The starting design is a nanobody directed against an antirestriction protein from Burkholderiaceae.

Target: MQGESFLYDWASRLSPEYTRGYWHFFNLSNGGFYAAPEMKGPVEVVYPLNYYDGKMGVEAFGIVVTLYALCHMAEIYGDDRYIARYHALRAFALQHPEQAEIFRAID

Starting design: QVQLVESGGGLVQAGGSLRLSCAVSGRTSLIKNVGWFRQAPGKEREFVATIDWSEGSTLYADSVKGRFTISRDTAKNMVFLQMNSLKIEDTALYYCAVKLLLFGRLPYRPEVYRYWGQGTQVTVSS

Co-folded model of the target and the binder:
Amino acid sequence: MQGESFLYDWASRLSPEYTRGYWHFFNLSNGGFYAAPEMKGPVEVVYPLNYYDGKMGVEAFGIVVTLYALCHMAEIYGDDRYIARYHALRAFALQHPEQAEIFRAID
Amino acid sequence: QVQLVESGGGLVQAGGSLRLSCAVSGRTSLIKNVGWFRQAPGKEREFVATIDWSEGSTLYADSVKGRFTISRDTAKNMVFLQMNSLKIEDTALYYCAVKLLLFGRLPYRPEVYRYWGQGTQVTVSS
Repeated sequence: MQGESFLYDWASRLSPEYTRGYWHFFNLSNGGFYAAPEMKGPVEVVYPLNYYDGKMGVEAFGIVVTLYALCHMAEIYGDDRYIARYHALRAFALQHPEQAEIFRAID
Repeated sequence: QVQLVESGGGLVQAGGSLRLSCAVSGRTSLIKNVGWFRQAPGKEREFVATIDWSEGSTLYADSVKGRFTISRDTAKNMVFLQMNSLKIEDTALYYCAVKLLLFGRLPYRPEVYRYWGQGTQVTVSS
């Protein structure tokens, strides 16, 4: 998958605990998707540009990583399909049990 | 990937008004905020105002609240800064800038803006 390196890079940037490993991909009924790494939670996440330093479950971490990767790929490749996937995943994240932590990390 | 061109700067008397325009082109689907910043000689770039591209919500620096109004026209890909009751201390080079969807929060910070225009000079005289 062309986007896998973006997932790994963003995971490394956002969490000091992340190490390389297997990722699970999840399709959403609204046309979006997210990926999550196989790792133990809770995951420490730090993003200084957003003044974020907190913990979240592995699924929430995967959603955050995927959102950043989609936006980065949209900028790099100039492909609005990544933006469509970003909006779909963002809508799913509003329903997630950890939505407060997810949105503190992304905005 | 996003280009910005400011216009509308000029010389104006204190107490007067001026309207700046920012033409936005390229991949506008990436845009979260369009903001105005200014820089006077020898000073750091200072936040003026920003508008959320899709939702239209606004944020202003305290120094311009009540005097300046930011607006946008998404059909024409334009952002405007209406500047009323201008003061000599408003003299600066005014920049339009774009913040993308996720790369940073708190849209008053210049470091979260990815693309910048060349600037348009505003000079307020007594």

Residues are numbered sequentially along each chain, not by an antibody scheme. All structures and binding effects here are computed, not measured, and may be mistaken.

The binder's CDR3 lays Leu101, Leu102 and Phe103 against a helical surface around target Tyr68, Cys71 and Tyr86. Binder Arg105 reaches target Asn50 and Asp107, while binder Arg114 and Tyr115 meet target Glu75. In CDR1, Arg27 and Ser29 engage target Asp80. Each variant is made from, and compared with, the best design so far, the incumbent.

## Variant 1

If the binder carried K32S+F103K, would it bind more strongly?

Result: Yes, stronger binding is predicted, and this becomes the incumbent. Binder position 103 trades packing against target Trp10, Tyr68, Cys71 and His72 for a salt bridge with target Glu75. CDR1 position 32 loses only a glancing contact. The new charge pair may help, but neither mutation is tested alone.

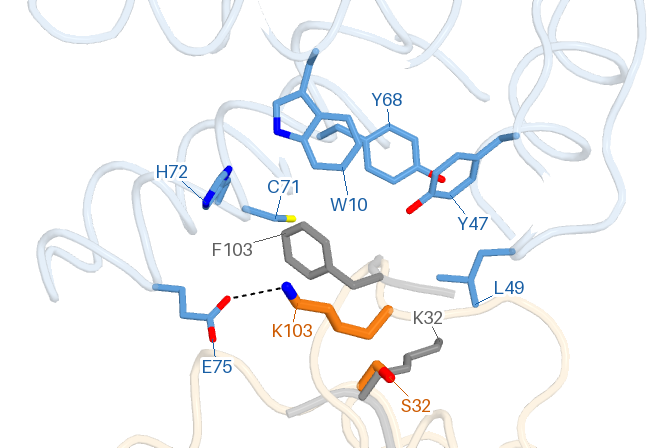
K32S+F103K near target Tyr68, His72 and Glu75, with old side chains gray, new ones orange and target residues blue. Only one of the repeated predictions is pictured each time, with dashes for its possible hydrogen bonds; some don't hold up in repeat predictions, and the text doesn't count them.

## Variant 2

Does L106F improve affinity?

Result: No, predicted affinity is steady, and the incumbent stays. Leucine and phenylalanine at this CDR3 position both rest on target Tyr51, so the ring seems to add little.

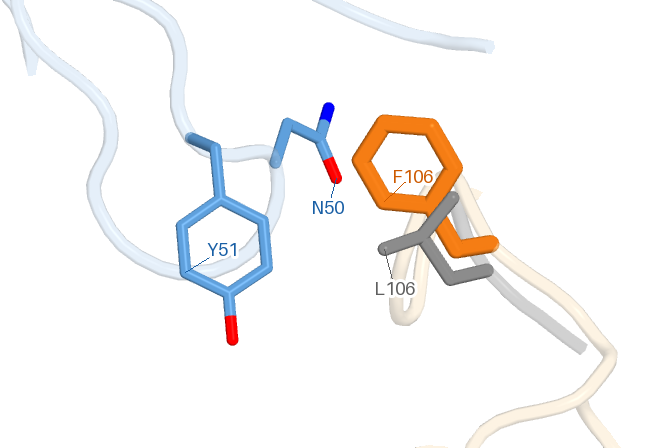
L106F beside target Asn50 and Tyr51.

## Variant 3

Could R105Y give the binder a tighter hold?

Result: No, the modelled hold is far looser, and the variant is dropped. Binder Arg105 hydrogen-bonds to target Asn50 and Asp107; with tyrosine, no reliable binding arrangement emerges. A flexible, positive side chain may suit this spot beside an aspartate better than a neutral ring.

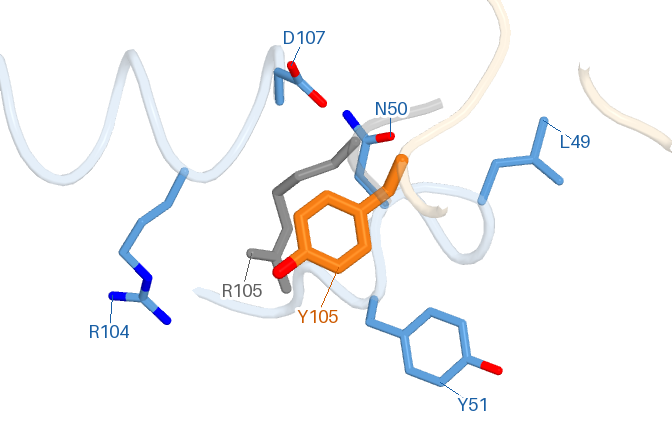
R105Y with target Asn50 and Asp107.

## Variant 4

Is L102N+R105K harmful or helpful?

Result: Neither, by prediction, so the incumbent stands. Binder Asn102 keeps leucine's contacts with target Tyr68, Cys71 and Tyr86, loses Leu67 and Ile106, and hydrogen-bonds to Asp107. Binder Lys105 preserves the positive charge and still bonds to target Asn50 and Asp107. New polar contacts may offset the lost packing.

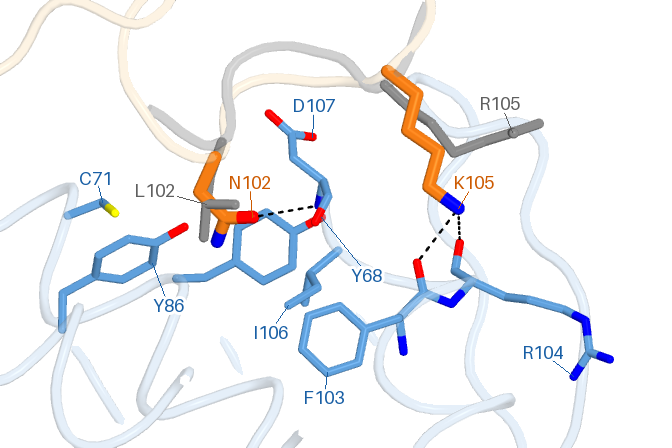
L102N+R105K among target Tyr68, Cys71, Tyr86 and Asp107.

## Variant 5

Would R105I strengthen binding?

Result: No, binding is predicted to weaken greatly, and the mutation is discarded. The model cannot place this binder with confidence. Isoleucine lacks arginine's charge, reach and side-chain hydrogen bonding, which fits a preference for a long, basic residue near target Asn50 and Asp107.

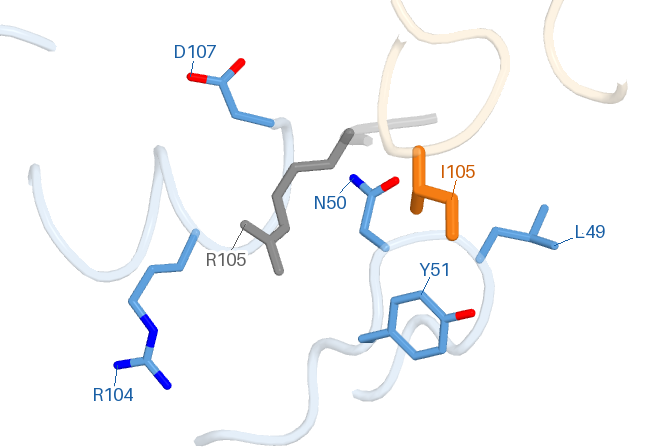
R105I with target Asn50 and Asp107.

## Variant 6

Can you tell whether R27Y+S32K raises affinity?

Result: Yes, computed affinity improves, and both mutations carry forward. Binder Tyr27 gives up arginine's salt bridge with target Asp80 but hydrogen-bonds to it and lies against target Ala74, Gly78 and Asp80. Binder position 32 makes no lasting contact either way, so tyrosine is the likelier contributor, though it is not isolated.

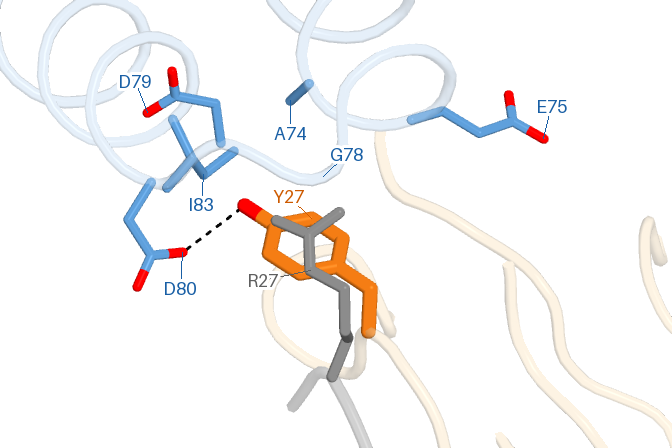
R27Y near target Ala74, Gly78 and Asp80.

## Variant 7

Might L30I tighten the hold?

Result: Yes, the modelled hold is tighter, giving a new incumbent. In CDR1, Ile30 keeps leucine's contacts with target Ala74, Glu75 and Ile83 but leaves Cys71. Binder Tyr27 now reaches target Ile83, while binder Lys103 loses its salt bridge. Isoleucine's shape may let CDR1 settle better, although the contacts give no clear explanation.

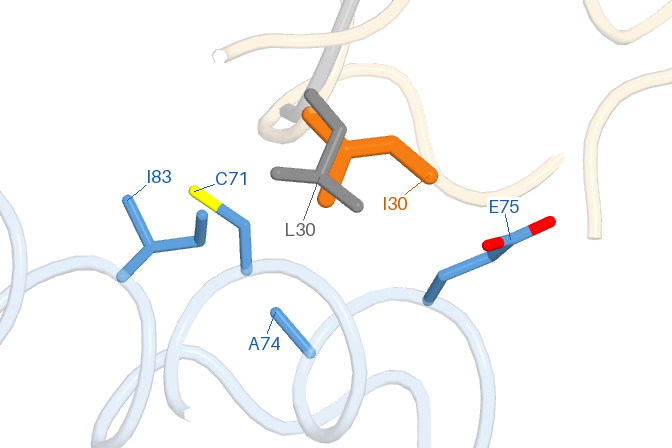
L30I against target Cys71, Ala74, Glu75 and Ile83.

## Variant 8

Does L102V+R109N help or harm?

Result: It appears very harmful in the model and is rejected. The shorter Val102 no longer reaches target Leu67 or Ile106. Further along CDR3, Asn109 only grazes target Tyr51, losing arginine's hydrogen bonds to it and to the target Leu49 backbone. Either loss could be responsible.

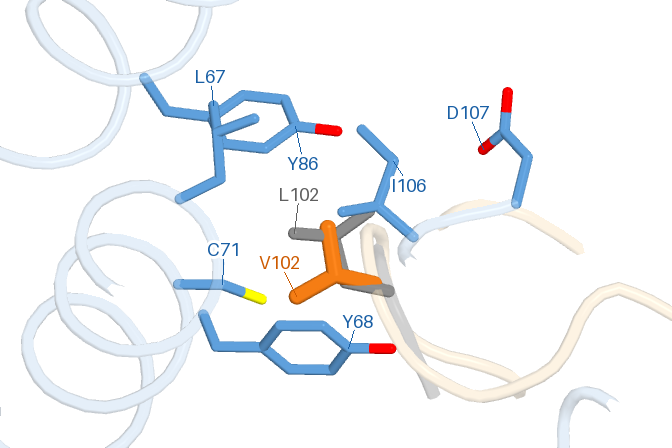
L102V among target Leu67, Tyr68, Cys71, Tyr86 and Ile106.

## Variant 9

With Y27K, would binding get stronger?

Result: No, it is expected to weaken, so Tyr27 stays. Lysine forms a salt bridge with target Asp80 and touches Gly78, but loses tyrosine's packing on target Ala74, Asp79, Asp80 and Ile83. Even at this acidic loop, a broad ring with a hydroxyl seems more useful than a positive charge.

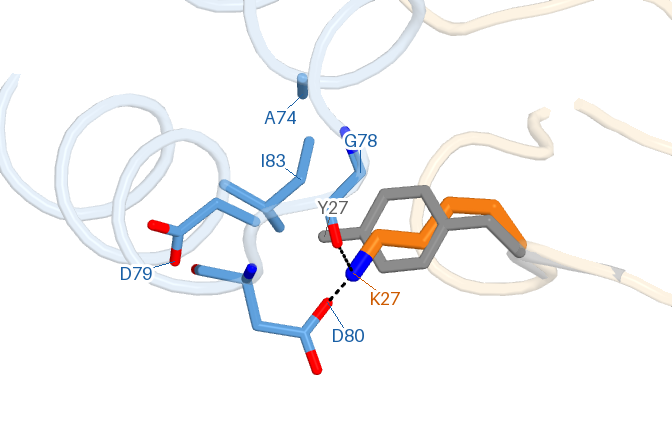
Y27K near target Gly78, Asp79, Asp80 and Ile83.

## Variant 10

Is affinity improved by K103F?

Result: Yes, predicted affinity rises, and this becomes the incumbent. Binder Lys103 has been only brushing target Leu49 and Glu75, whereas phenylalanine regains the largely aromatic patch of target Trp10, Tyr68, Cys71 and His72. This reverses part of variant 1, plausibly because lysine has since lost its salt bridge. A residue's value can depend on the rest of the design.

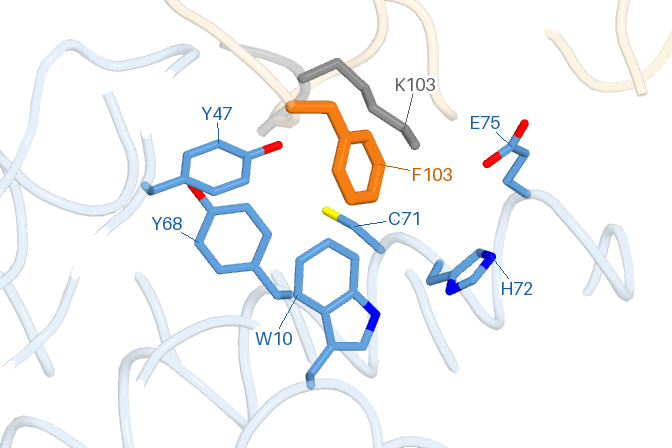
K103F near target Trp10, Tyr68, Cys71, His72 and Glu75.

## Variant 11

Could L102I produce a firmer grip?

Result: No, the predicted grip is looser, and Leu102 is retained. Isoleucine keeps most of leucine's contacts but misses target Tyr86, and binder Arg105 loses a backbone bond to target Leu49. Branching next to the backbone, shared by valine but not by leucine or asparagine, may fit poorly here.

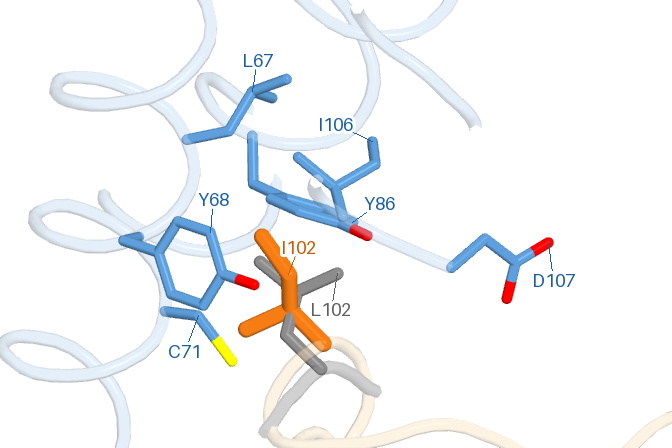
L102I among target Tyr68, Cys71, Tyr86 and Ile106.

## Variant 12

Is L106I+Y115Q helpful or harmful?

Result: Strongly harmful, by prediction, so neither mutation is kept. Binder Ile106 still rests on target Tyr51, but binder Gln115 loses tyrosine's hydrogen bond and packing with target Glu75. Backbone bonds from CDR3 to target Leu49 and Asn50 also disappear. Losing the tyrosine is a plausible cause, but the two effects cannot be separated.

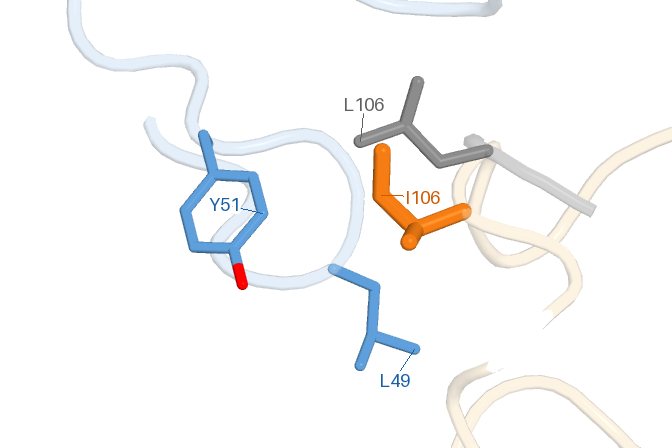
L106I beside target Leu49 and Tyr51.

## Variant 13

If the binder had G104R, would it bind more strongly?

Result: Yes, computed binding strengthens, and Arg104 joins the incumbent. Glycine offers a backbone bond to target Asn50; arginine instead lies against target Arg90 and Asp107, bonding to the latter through its backbone. The loop shifts, with binder Leu101 bonding to target Tyr86 and binder Phe103 reaching target Tyr47. These gains seem to outweigh any repulsion from target Arg90.

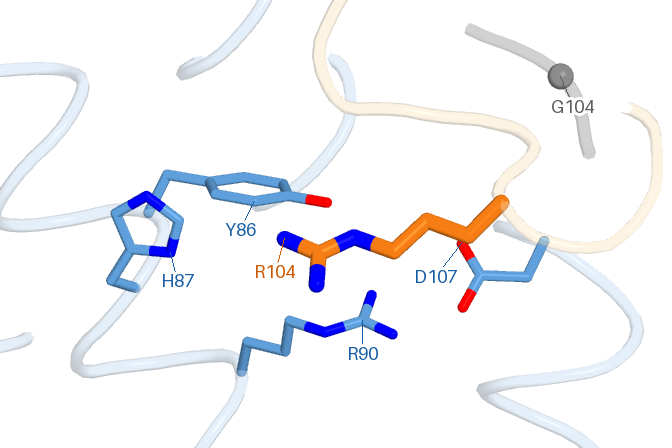
G104R near target Tyr86, Arg90 and Asp107, with the old binder laid onto the new pose.

## Variant 14

Does S29P+F103L improve affinity?

Result: No, modelled affinity barely changes, and the incumbent remains. Binder Pro29 loses serine's hydrogen bond to target Asp80. Binder Leu103 loses target Tyr68 but keeps phenylalanine's newer contacts with target Tyr47, Leu49 and Asn50. Small gains elsewhere, including a bond from binder Arg104 to target Tyr86, may compensate.

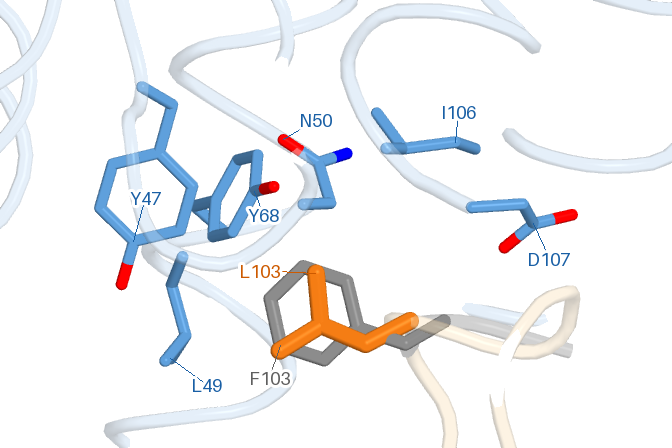
F103L among target Tyr47, Leu49, Asn50 and Tyr68.

## Variant 15

Could R114G make the hold tighter?

Result: No, a much looser hold is predicted, and Arg114 stays. Glycine removes the salt bridge and packing with target Glu75, and binder Leu101 and Arg104 each lose a backbone hydrogen bond. The charge pair probably anchors CDR3, though glycine's flexibility could also unsettle the loop.

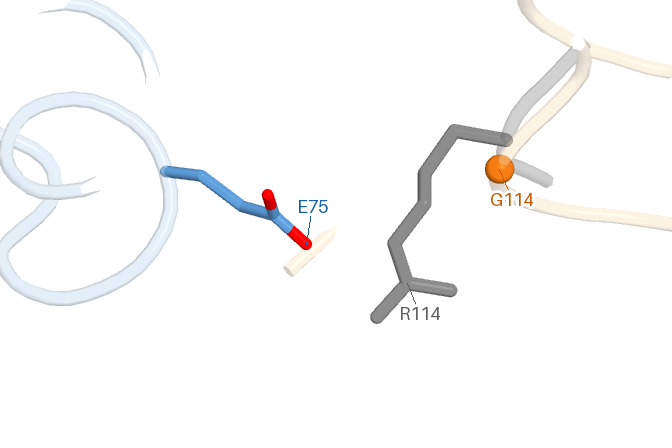
R114G beside target Glu75.

## Variant 16

Does I30W harm or help?

Result: It is predicted to do great harm and is set aside. Tryptophan touches target Glu75 and Ile83 but loses isoleucine's contact with Ala74. Binder Tyr27 and Leu100 lose packing too, suggesting that the bulky ring pushes its neighbours out of place.

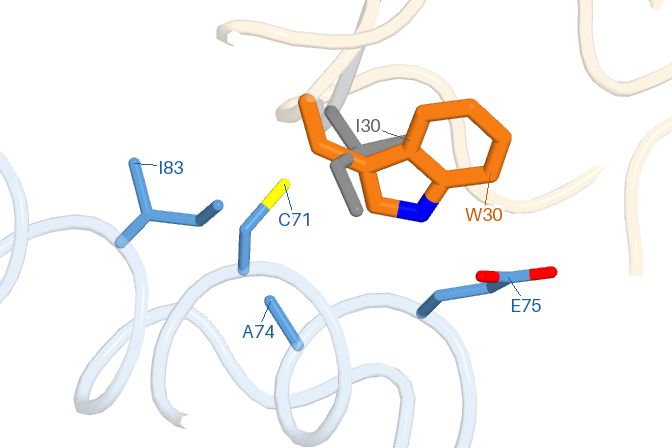
I30W against target Ala74, Glu75 and Ile83.

## What the target wants

The best design is variant 13, which differs from the start by R27Y+L30I+G104R. It is predicted to bind far better, with a confidently modelled interface.

Final design: QVQLVESGGGLVQAGGSLRLSCAVSGYTSIIKNVGWFRQAPGKEREFVATIDWSEGSTLYADSVKGRFTISRDTAKNMVFLQMNSLKIEDTALYYCAVKLLLFRRLPYRPEVYRYWGQGTQVTVSS

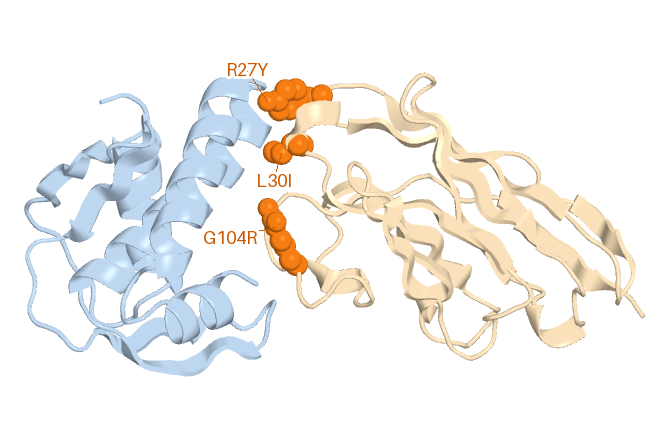
The whole final complex, with the target pale blue, the binder pale orange and side chains that differ from the start as orange spheres.

In CDR1, the predictions favor tyrosine over lysine at position 27, lying along target Gly78 to Asp80, and a compact isoleucine at 30 against target Ala74 and Ile83.

In CDR3, they favor keeping Leu101 and Leu102 on the surface around target Cys71 and Tyr86, with a hydrophobic residue such as phenylalanine at 103 in the final setting. They prefer arginine at 104 and a long, basic side chain at 105, both beside target Asp107, and Arg114 paired with target Glu75. Binder Arg109 on target Tyr51 and binder Tyr115 on target Glu75 also look worth keeping, although each is changed only alongside another mutation.

The predictions argue against bulk at binder position 30, early branching at 102, tyrosine or isoleucine at 105, and removing the side chain at 114.